The target is a mobilization protein from Planktothrix: MKNPTKFQNQSKLKRIDVRVSEAELLLLQQYSTERQLSISEYVRRCSLSRNLPRPPTHSSKTTLSILVSKLIEELSALNTIARSSNHPDISERAVSIAQLLSEISQVSL

The starting binder is a nanobody: DVQLQASGGGSVQAGGSLRLSCVASQNIFSNYLTGWYRQVPGSQRERVALILRAFIFYAGSVEGRFTISRDNAKNSIYLQMNNLKPEDSAVYYCRAQRGRSYWGQGTQVTVSS

Computed backbone of the complex, before any changes:
């Protein structure tokens, strides 16, 4: 059962204007871009003491680890079918794939 | 390097049960294909059961009788062996592999008729 959500007043936003130096603008652009926020949203969150999203990780190690995990899940499902259908040759191929997946996780991760 | 210590072997009568344990010196979760092999004198080691996260393999000769499991908190894998038969008699070895392989010392299982 989903908890009731708080209704938000989203009728009309107000604007503020703030002067910044050229150097300050570049930093604001950098900081907001790192967190995938607009400059306006970044300033609003910082000035109101709200949580900032963490900068996303662009490491290929994180992406590979996720793919390896998904591949192991699919292999497990395939092997379950092979066992229930009495196909031991398929189960032997699954072991070979599992060996490769363990080896891949070593290389970059 | 990974060090493995196997235990739990012994002698039982046919139809009995044993539980083997293998403790690793490091966290081998998630990334190692681990499991159990067995060997009778004069033969090559054969796979018995393997585990890599959700993936589990059993040799046909032990399917339905043996259960492999892993305990993350204890860095251990286990082999529950039920309805043991004389042909299950062997030295059992645990293995962890991730490209390279690490082997535990063997533990003897003897099943008398």

The site is a helical surface where target Ile72, Leu75, Ala94, Val95 and Ala98 form a hydrophobic patch, bordered by polar residues such as Asn79, Arg83, Glu92 and Gln99. The nanobody covers it mainly with CDR2, helped by CDR1, CDR3 and the framework. Numbering runs sequentially along each chain, without an antibody scheme.

All structures and binding effects here come from computation, not measurement. Each round changes binder residues in the incumbent, the best design so far.

## Round 1: positions 56 and 57

The backbone of binder Ile56 hydrogen-bonds to target Asn79, while Phe57 rests against target Ser91 and Val95. Should p.Ile56Leu and p.Phe57Tyr go forward? They are optional: predicted binding seems unaffected, so the starting design stays.

Leu56 keeps the backbone bond, which needs no particular side chain. The Tyr57 hydroxyl reaches target Glu92, perhaps only replacing a bond to water.

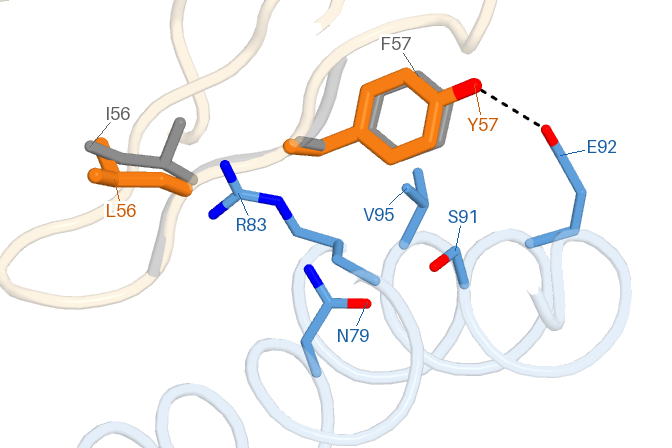
Changes p.Phe57Tyr and p.Ile56Leu appear with old side chains gray, new ones orange, and target residues, including Asn79 and Glu92, blue. The close-ups each come from a single predicted structure, whose polar contacts are dashed; the description keeps to bonds found in a majority of the models.

## Round 2: positions 57 and 58

Next to Phe57, binder Tyr58 leans on target Arg83. Is binding preserved with p.Phe57Tyr and p.Tyr58Phe? Yes, it is essentially preserved in the prediction, and neither change is kept.

Tyr57 again bonds to target Glu92. Phe58 still meets Arg83, suggesting that the ring suffices for this contact.

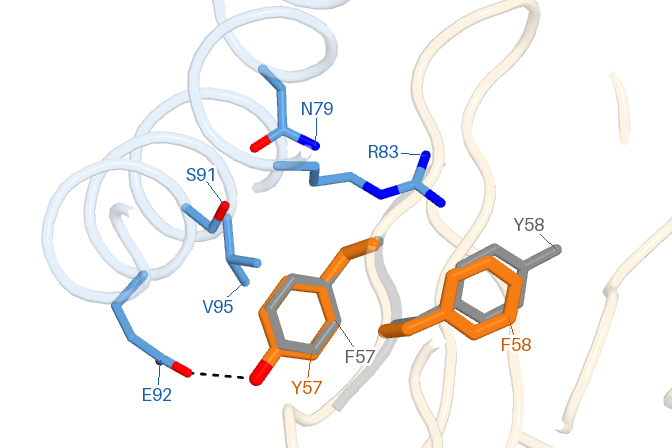
Changes p.Phe57Tyr and p.Tyr58Phe appear with target Arg83, Glu92 and Val95.

## Round 3: positions 33, 50 and 57

Binder Leu33 touches target Ala98 and Gln99, while Leu50 and Phe57 share target Val95. With p.Leu33Tyr, p.Leu50Val and p.Phe57Tyr, would the binder hold more firmly? Yes, a firmer hold is predicted, and this becomes the incumbent.

Tyr33 adds target Val95 to its contacts, Val50 retains it, and Tyr57 both touches and hydrogen-bonds to target Glu92. Binder Gln97 gains bonds to target Gln99 and Glu103. Fuller coverage of Val95 may explain the gain, though no change is isolated.

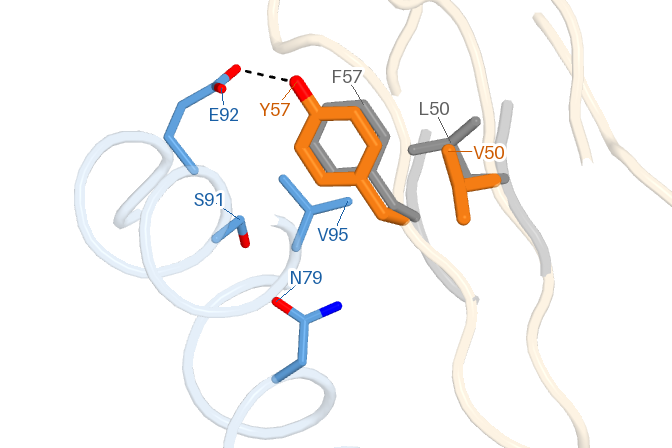
Changes p.Phe57Tyr and p.Leu50Val appear with target Glu92 and Val95.

## Round 4: positions 57 and 98

Binder Tyr57 bonds to target Glu92, and Arg98 lies against target Gln106. Do p.Tyr57Ile and p.Arg98Val raise binding? They don't; they lower predicted binding sharply.

Ile57 loses Glu92, Val98 only grazes Gln106, and binder Ile56 loses its bond to target Asn79. Shorter, branched side chains may seat the loops less well.

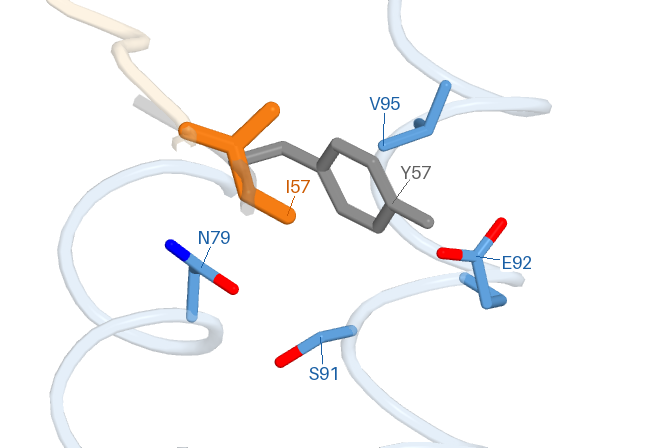
Change p.Tyr57Ile appears with target Ser91, Glu92 and Val95.

## Round 5: positions 54 and 98

Binder Ala54 bonds through its backbone to target Ser76, and Arg98 meets target Gln106. Should p.Ala54Asp and p.Arg98His be adopted? There is no need: computed binding hardly moves, and the incumbent stays.

Asp54 keeps the backbone bond, while His98 retains Gln106 and adds a backbone bond to it. Both positions seem to allow some variety.

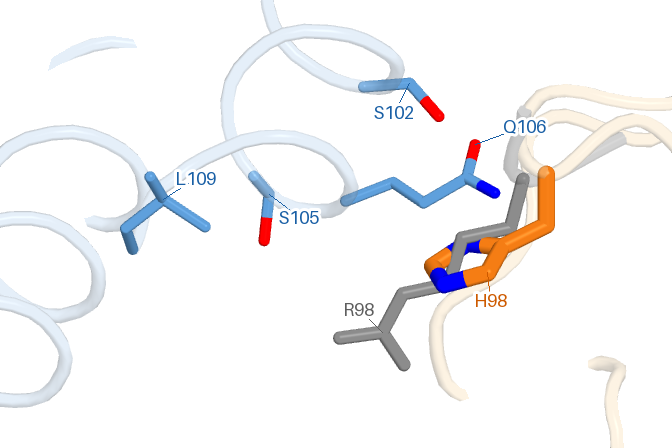
Change p.Arg98His appears with target Ser102 and Gln106.

## Round 6: positions 33 and 52

Binder Tyr33 covers target Val95, Ala98 and Gln99; Leu52 touches target Ile72, Ala98 and Ser102. Does binding hold up under p.Tyr33Glu and p.Leu52Tyr? No, it is predicted to fall steeply.

No reliable arrangement of the complex emerges. A charge against the hydrophobic patch, or crowding at 52, could be responsible.

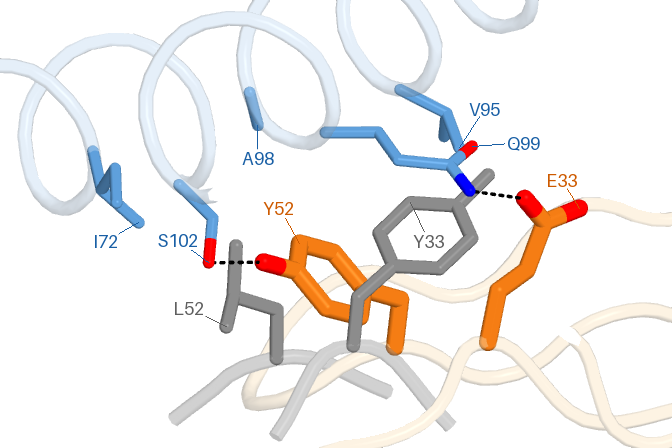
Changes p.Leu52Tyr and p.Tyr33Glu appear with target Ile72, Val95 and Ala98.

## Round 7: positions 55, 95 and 99

Binder Phe55 nestles among target Leu75, Ser76, Asn79, Ala94, Val95 and Ala98, whereas binder Arg95 and Gly99 scarcely reach the target. Would p.Phe55Val, p.Arg95Phe and p.Gly99Arg tighten the grip? No, the expected grip is far weaker.

The binder cannot be placed with confidence. Losing the central ring is the natural suspect, although the CDR3 changes may contribute.

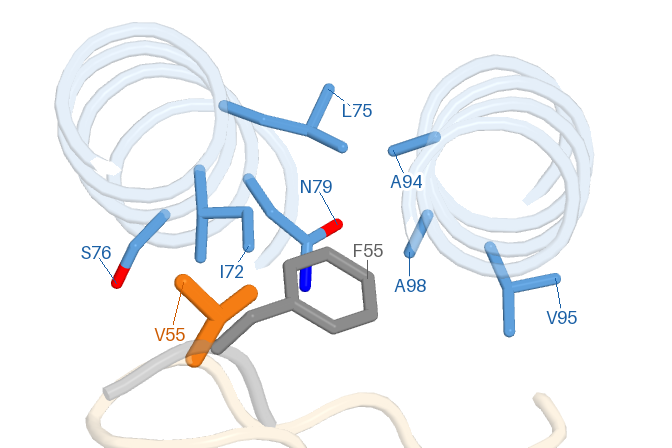
Change p.Phe55Val is laid onto the earlier design's pose, beside target Leu75, Ala94 and Val95.

## Round 8: positions 56, 57 and 99

Binder Ile56 and Tyr57 bond to target Asn79 and Glu92 respectively; Gly99 skims target Glu103 and Gln106. Do p.Ile56Thr, p.Tyr57Phe and p.Gly99Pro strengthen binding? They don't; modelled binding drops heavily.

Thr56 keeps its backbone bond, but Phe57 cannot hydrogen-bond to Glu92. That hydroxyl made little apparent difference in rounds 1 and 2, so proline constraining CDR3 is a plausible contributor.

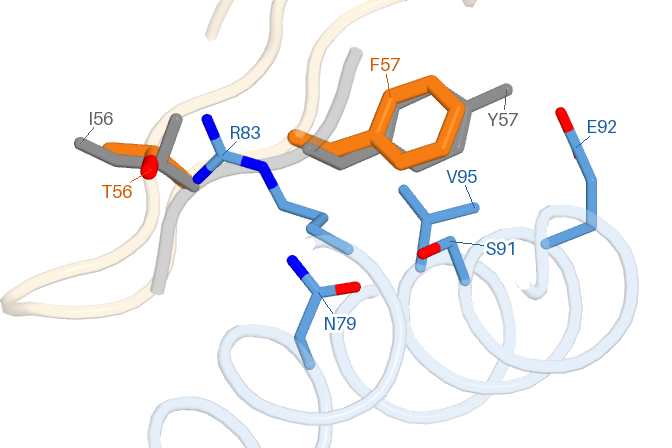
Changes p.Tyr57Phe and p.Ile56Thr appear with target Asn79 and Glu92.

## Round 9: positions 55, 57 and 99

Binder Phe55 and Tyr57 both press on target Val95, with binder Gly99 at the margin. Should p.Phe55Thr, p.Tyr57Lys and p.Gly99Gln go forward? No; they are predicted to undermine binding severely.

The model finds no dependable pose. Trading two rings for polar side chains probably leaves the hydrophobic patch poorly covered.

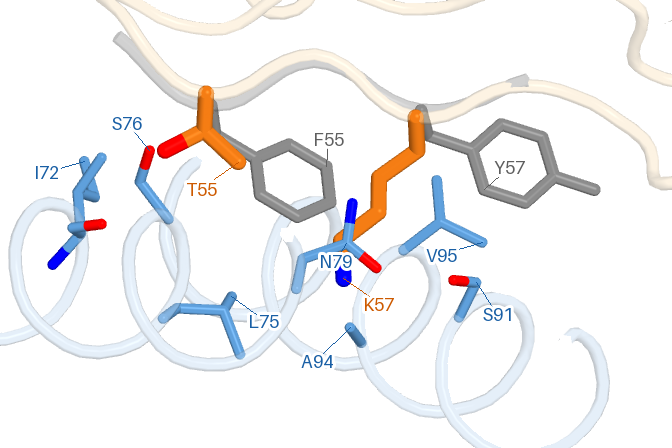
Changes p.Phe55Thr and p.Tyr57Lys are laid onto the earlier design's pose, beside target Leu75, Ser91 and Val95.

## Round 10: positions 52 and 57

Binder Leu52 sits against target Ile72, Ala98 and Ser102, and Tyr57 spans target Ser91, Glu92 and Val95. Is binding preserved with p.Leu52Phe and p.Tyr57Leu? No, computed binding is greatly reduced.

The binder's placement is uncertain. Hydrophobicity alone seems insufficient: a ring may be too bulky at 52, while leucine offers neither ring nor hydroxyl at 57.

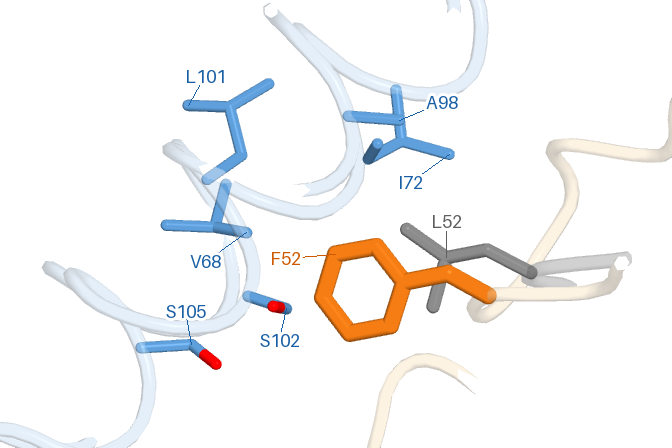
Change p.Leu52Phe appears with target Ile72, Ala98 and Ser102.

## Round 11: positions 50, 55 and 95

Binder Val50 touches target Val95, Phe55 occupies the patch's centre, and Arg95 brushes target Gln99. Would p.Val50Ile, p.Phe55Trp and p.Arg95Gly give a firmer hold? No, the predicted hold is much looser.

Ile50 and Trp55 keep the same partners, and Gly95 has no steady one. Yet binder Arg53, Ala54 and Tyr58 lose contacts with target Ile72, Ser76 and Arg83 respectively, suggesting that the larger ring displaces CDR2.

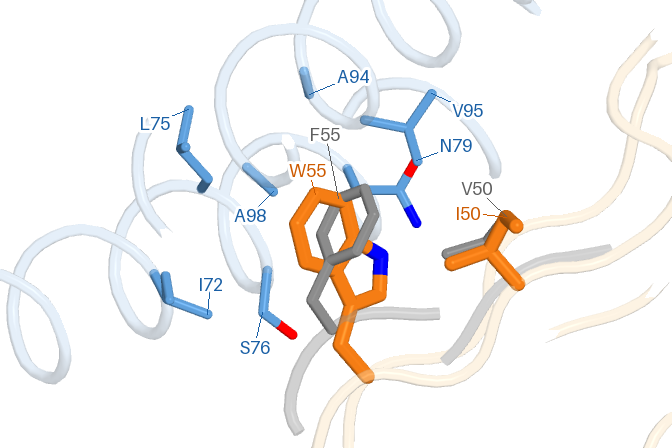
Changes p.Phe55Trp and p.Val50Ile appear with target Leu75, Ser76 and Val95.

## Round 12: positions 33, 52 and 97

Binder Tyr33 and Leu52 share target Ala98, while Gln97 bonds to target Gln99 and Glu103. Do p.Tyr33Leu, p.Leu52Glu and p.Gln97Glu raise binding? They don't; predicted binding is far lower.

Without a trustworthy pose the cause is conjecture, but Glu97 could repel target Glu103, compounding lost packing at 33 and 52.

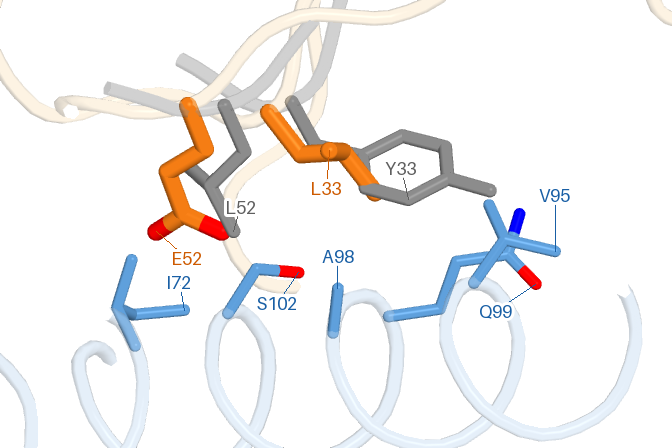
Changes p.Tyr33Leu and p.Leu52Glu appear with target Ile72, Ala98 and Gln99.

## Round 13: positions 52 and 58

Binder Leu52 contacts target Ile72, Ala98 and Ser102, and Tyr58 rests on target Arg83. Should p.Leu52Asp and p.Tyr58Phe be adopted? Yes; they boost predicted binding, and both enter the incumbent.

Asp52 retains only Ile72, and Phe58 keeps Arg83. Binder Tyr33 and Arg47 gain hydrogen bonds to target Gln99, while binder Gln97 loses its own and Arg47 gives up a salt bridge with target Glu92. These mixed exchanges do not clearly explain the gain.

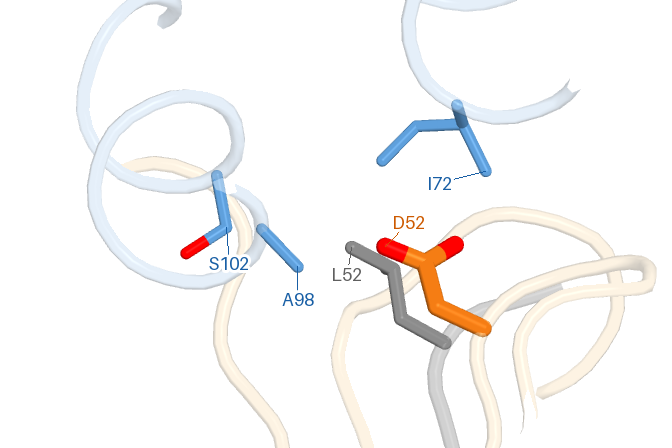
Change p.Leu52Asp appears with target Ile72, Ala98 and Ser102.

## Round 14: positions 34, 52 and 53

Binder Thr34 has no steady target contact. Asp52 and Arg53 touch target Ile72, and Arg53 also bonds to target Ser69. Is binding preserved with p.Thr34Ser, p.Asp52Leu and p.Arg53Tyr? It is preserved and improved in the prediction, so all three are kept.

Leu52 regains target Ala98 and Ser102, Tyr53 lies against Ile72 without the Ser69 bond, and Ser34 stays off the interface. Binder Arg47 recovers its salt bridge as the previous round's new Gln99 bonds disappear. Better hydrophobic coverage may outweigh those losses, though the credit cannot be divided.

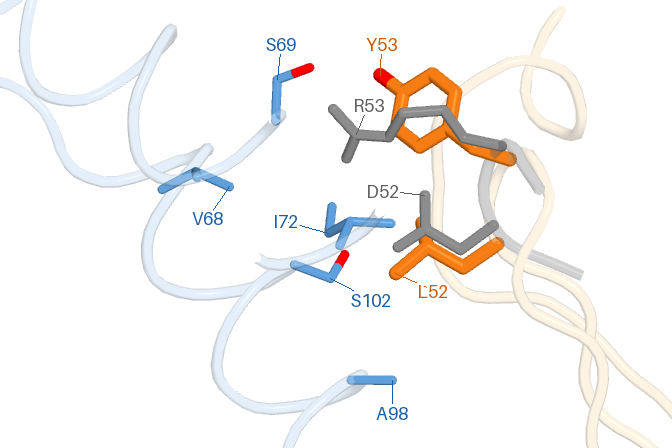
Changes p.Asp52Leu and p.Arg53Tyr appear with target Ser69, Ile72 and Ala98.

## Round 15: positions 53, 57 and 97

Binder Tyr53 meets target Ile72, Tyr57 bonds to target Glu92, and Gln97 to target Gln99 and Glu103. Would p.Tyr53Thr, p.Tyr57Arg and p.Gln97Leu make the binder hold more firmly? No, far less firmly, as modelled.

No convincing pose results. Arginine could in principle pair with Glu92, but losing two rings and a hydrogen-bonding amide probably costs more.

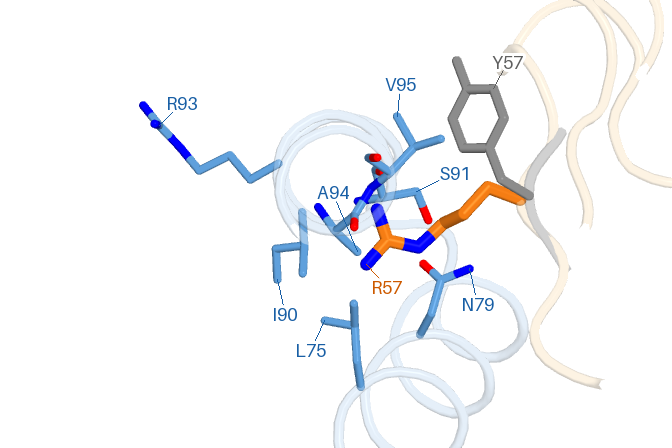
Change p.Tyr57Arg is laid onto the earlier design's pose, beside target Asn79, Ser91 and Val95.

## Round 16: positions 53, 56 and 98

Binder Tyr53 covers target Ile72, Ile56 bonds to target Asn79, and Arg98 now only grazes target Gln106. Do p.Tyr53Ser, p.Ile56Glu and p.Arg98Gly increase binding? They don't; expected binding falls a long way.

Glu56 keeps the backbone bond, but Ser53 hardly reaches Ile72, and binder Gly99 loses a backbone bond to Gln106. Reduced packing and a floppier CDR3 may both matter.

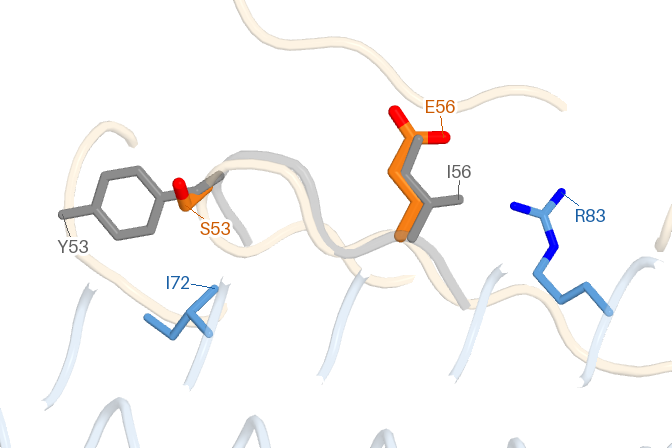
Changes p.Ile56Glu and p.Tyr53Ser appear with target Ile72 and Arg83.

## Round 17: positions 58 and 99

Binder Phe58 leans on target Arg83, and the Gly99 backbone bonds to target Gln106. Should p.Phe58Trp and p.Gly99Ile go forward? No; they weaken computed binding greatly.

Trp58 adds a backbone bond to Arg83, and Ile99 presses against target Glu103 and Gln106. However, binder Tyr32, Val50 and Glu63 lose packing against target Gln106, Val95 and Arg83 respectively. Extra bulk may buy local contacts at the expense of overall fit.

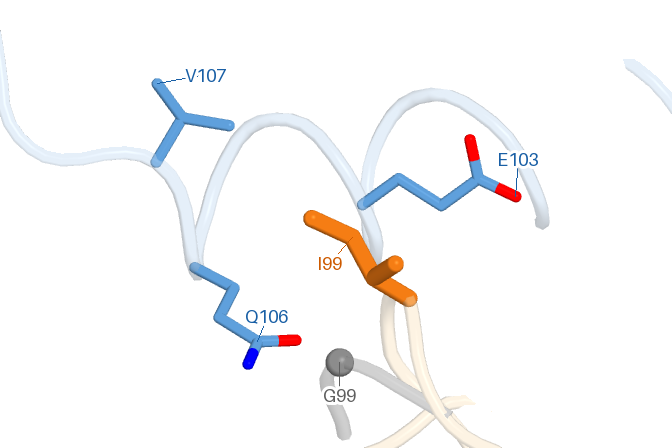
Change p.Gly99Ile appears with target Glu103 and Gln106, the old binder laid onto the new pose.

## What does this target want?

The best design comes from round 14 and is predicted to bind far better than the start. It carries p.Leu33Tyr, p.Thr34Ser, p.Leu50Val, p.Arg53Tyr, p.Phe57Tyr and p.Tyr58Phe.

Its sequence is: DVQLQASGGGSVQAGGSLRLSCVASQNIFSNYYSGWYRQVPGSQRERVAVILYAFIYFAGSVEGRFTISRDNAKNSIYLQMNNLKPEDSAVYYCRAQRGRSYWGQGTQVTVSS

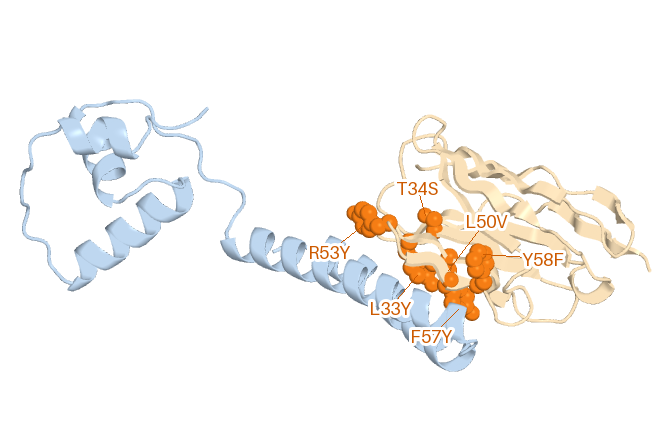
The whole final complex shows the target pale blue, the binder pale orange, and side chains that differ from the start as orange spheres.

The predictions favor aromatic coverage of the hydrophobic patch: binder Phe55 at its centre, Tyr33 and Tyr57 joining the small Val50 around target Val95, and Tyr53 with Leu52 on target Ile72. Position 52 also accepts the compact aspartate. At the rim, they favor binder Arg47 and Tyr57 pairing with target Glu92, binder Phe58 and Glu63 against target Arg83, and a neutral amide at binder 97 for target Gln99 and Glu103. Binder positions 54, 56 and 99 hydrogen-bond through their backbones.

Because the changes come in groups, each warning is an inference. The predictions lean against resizing Phe55, putting a ring at 52, stripping the rings from 33, 53 or 57, and replacing Gln97 or Gly99.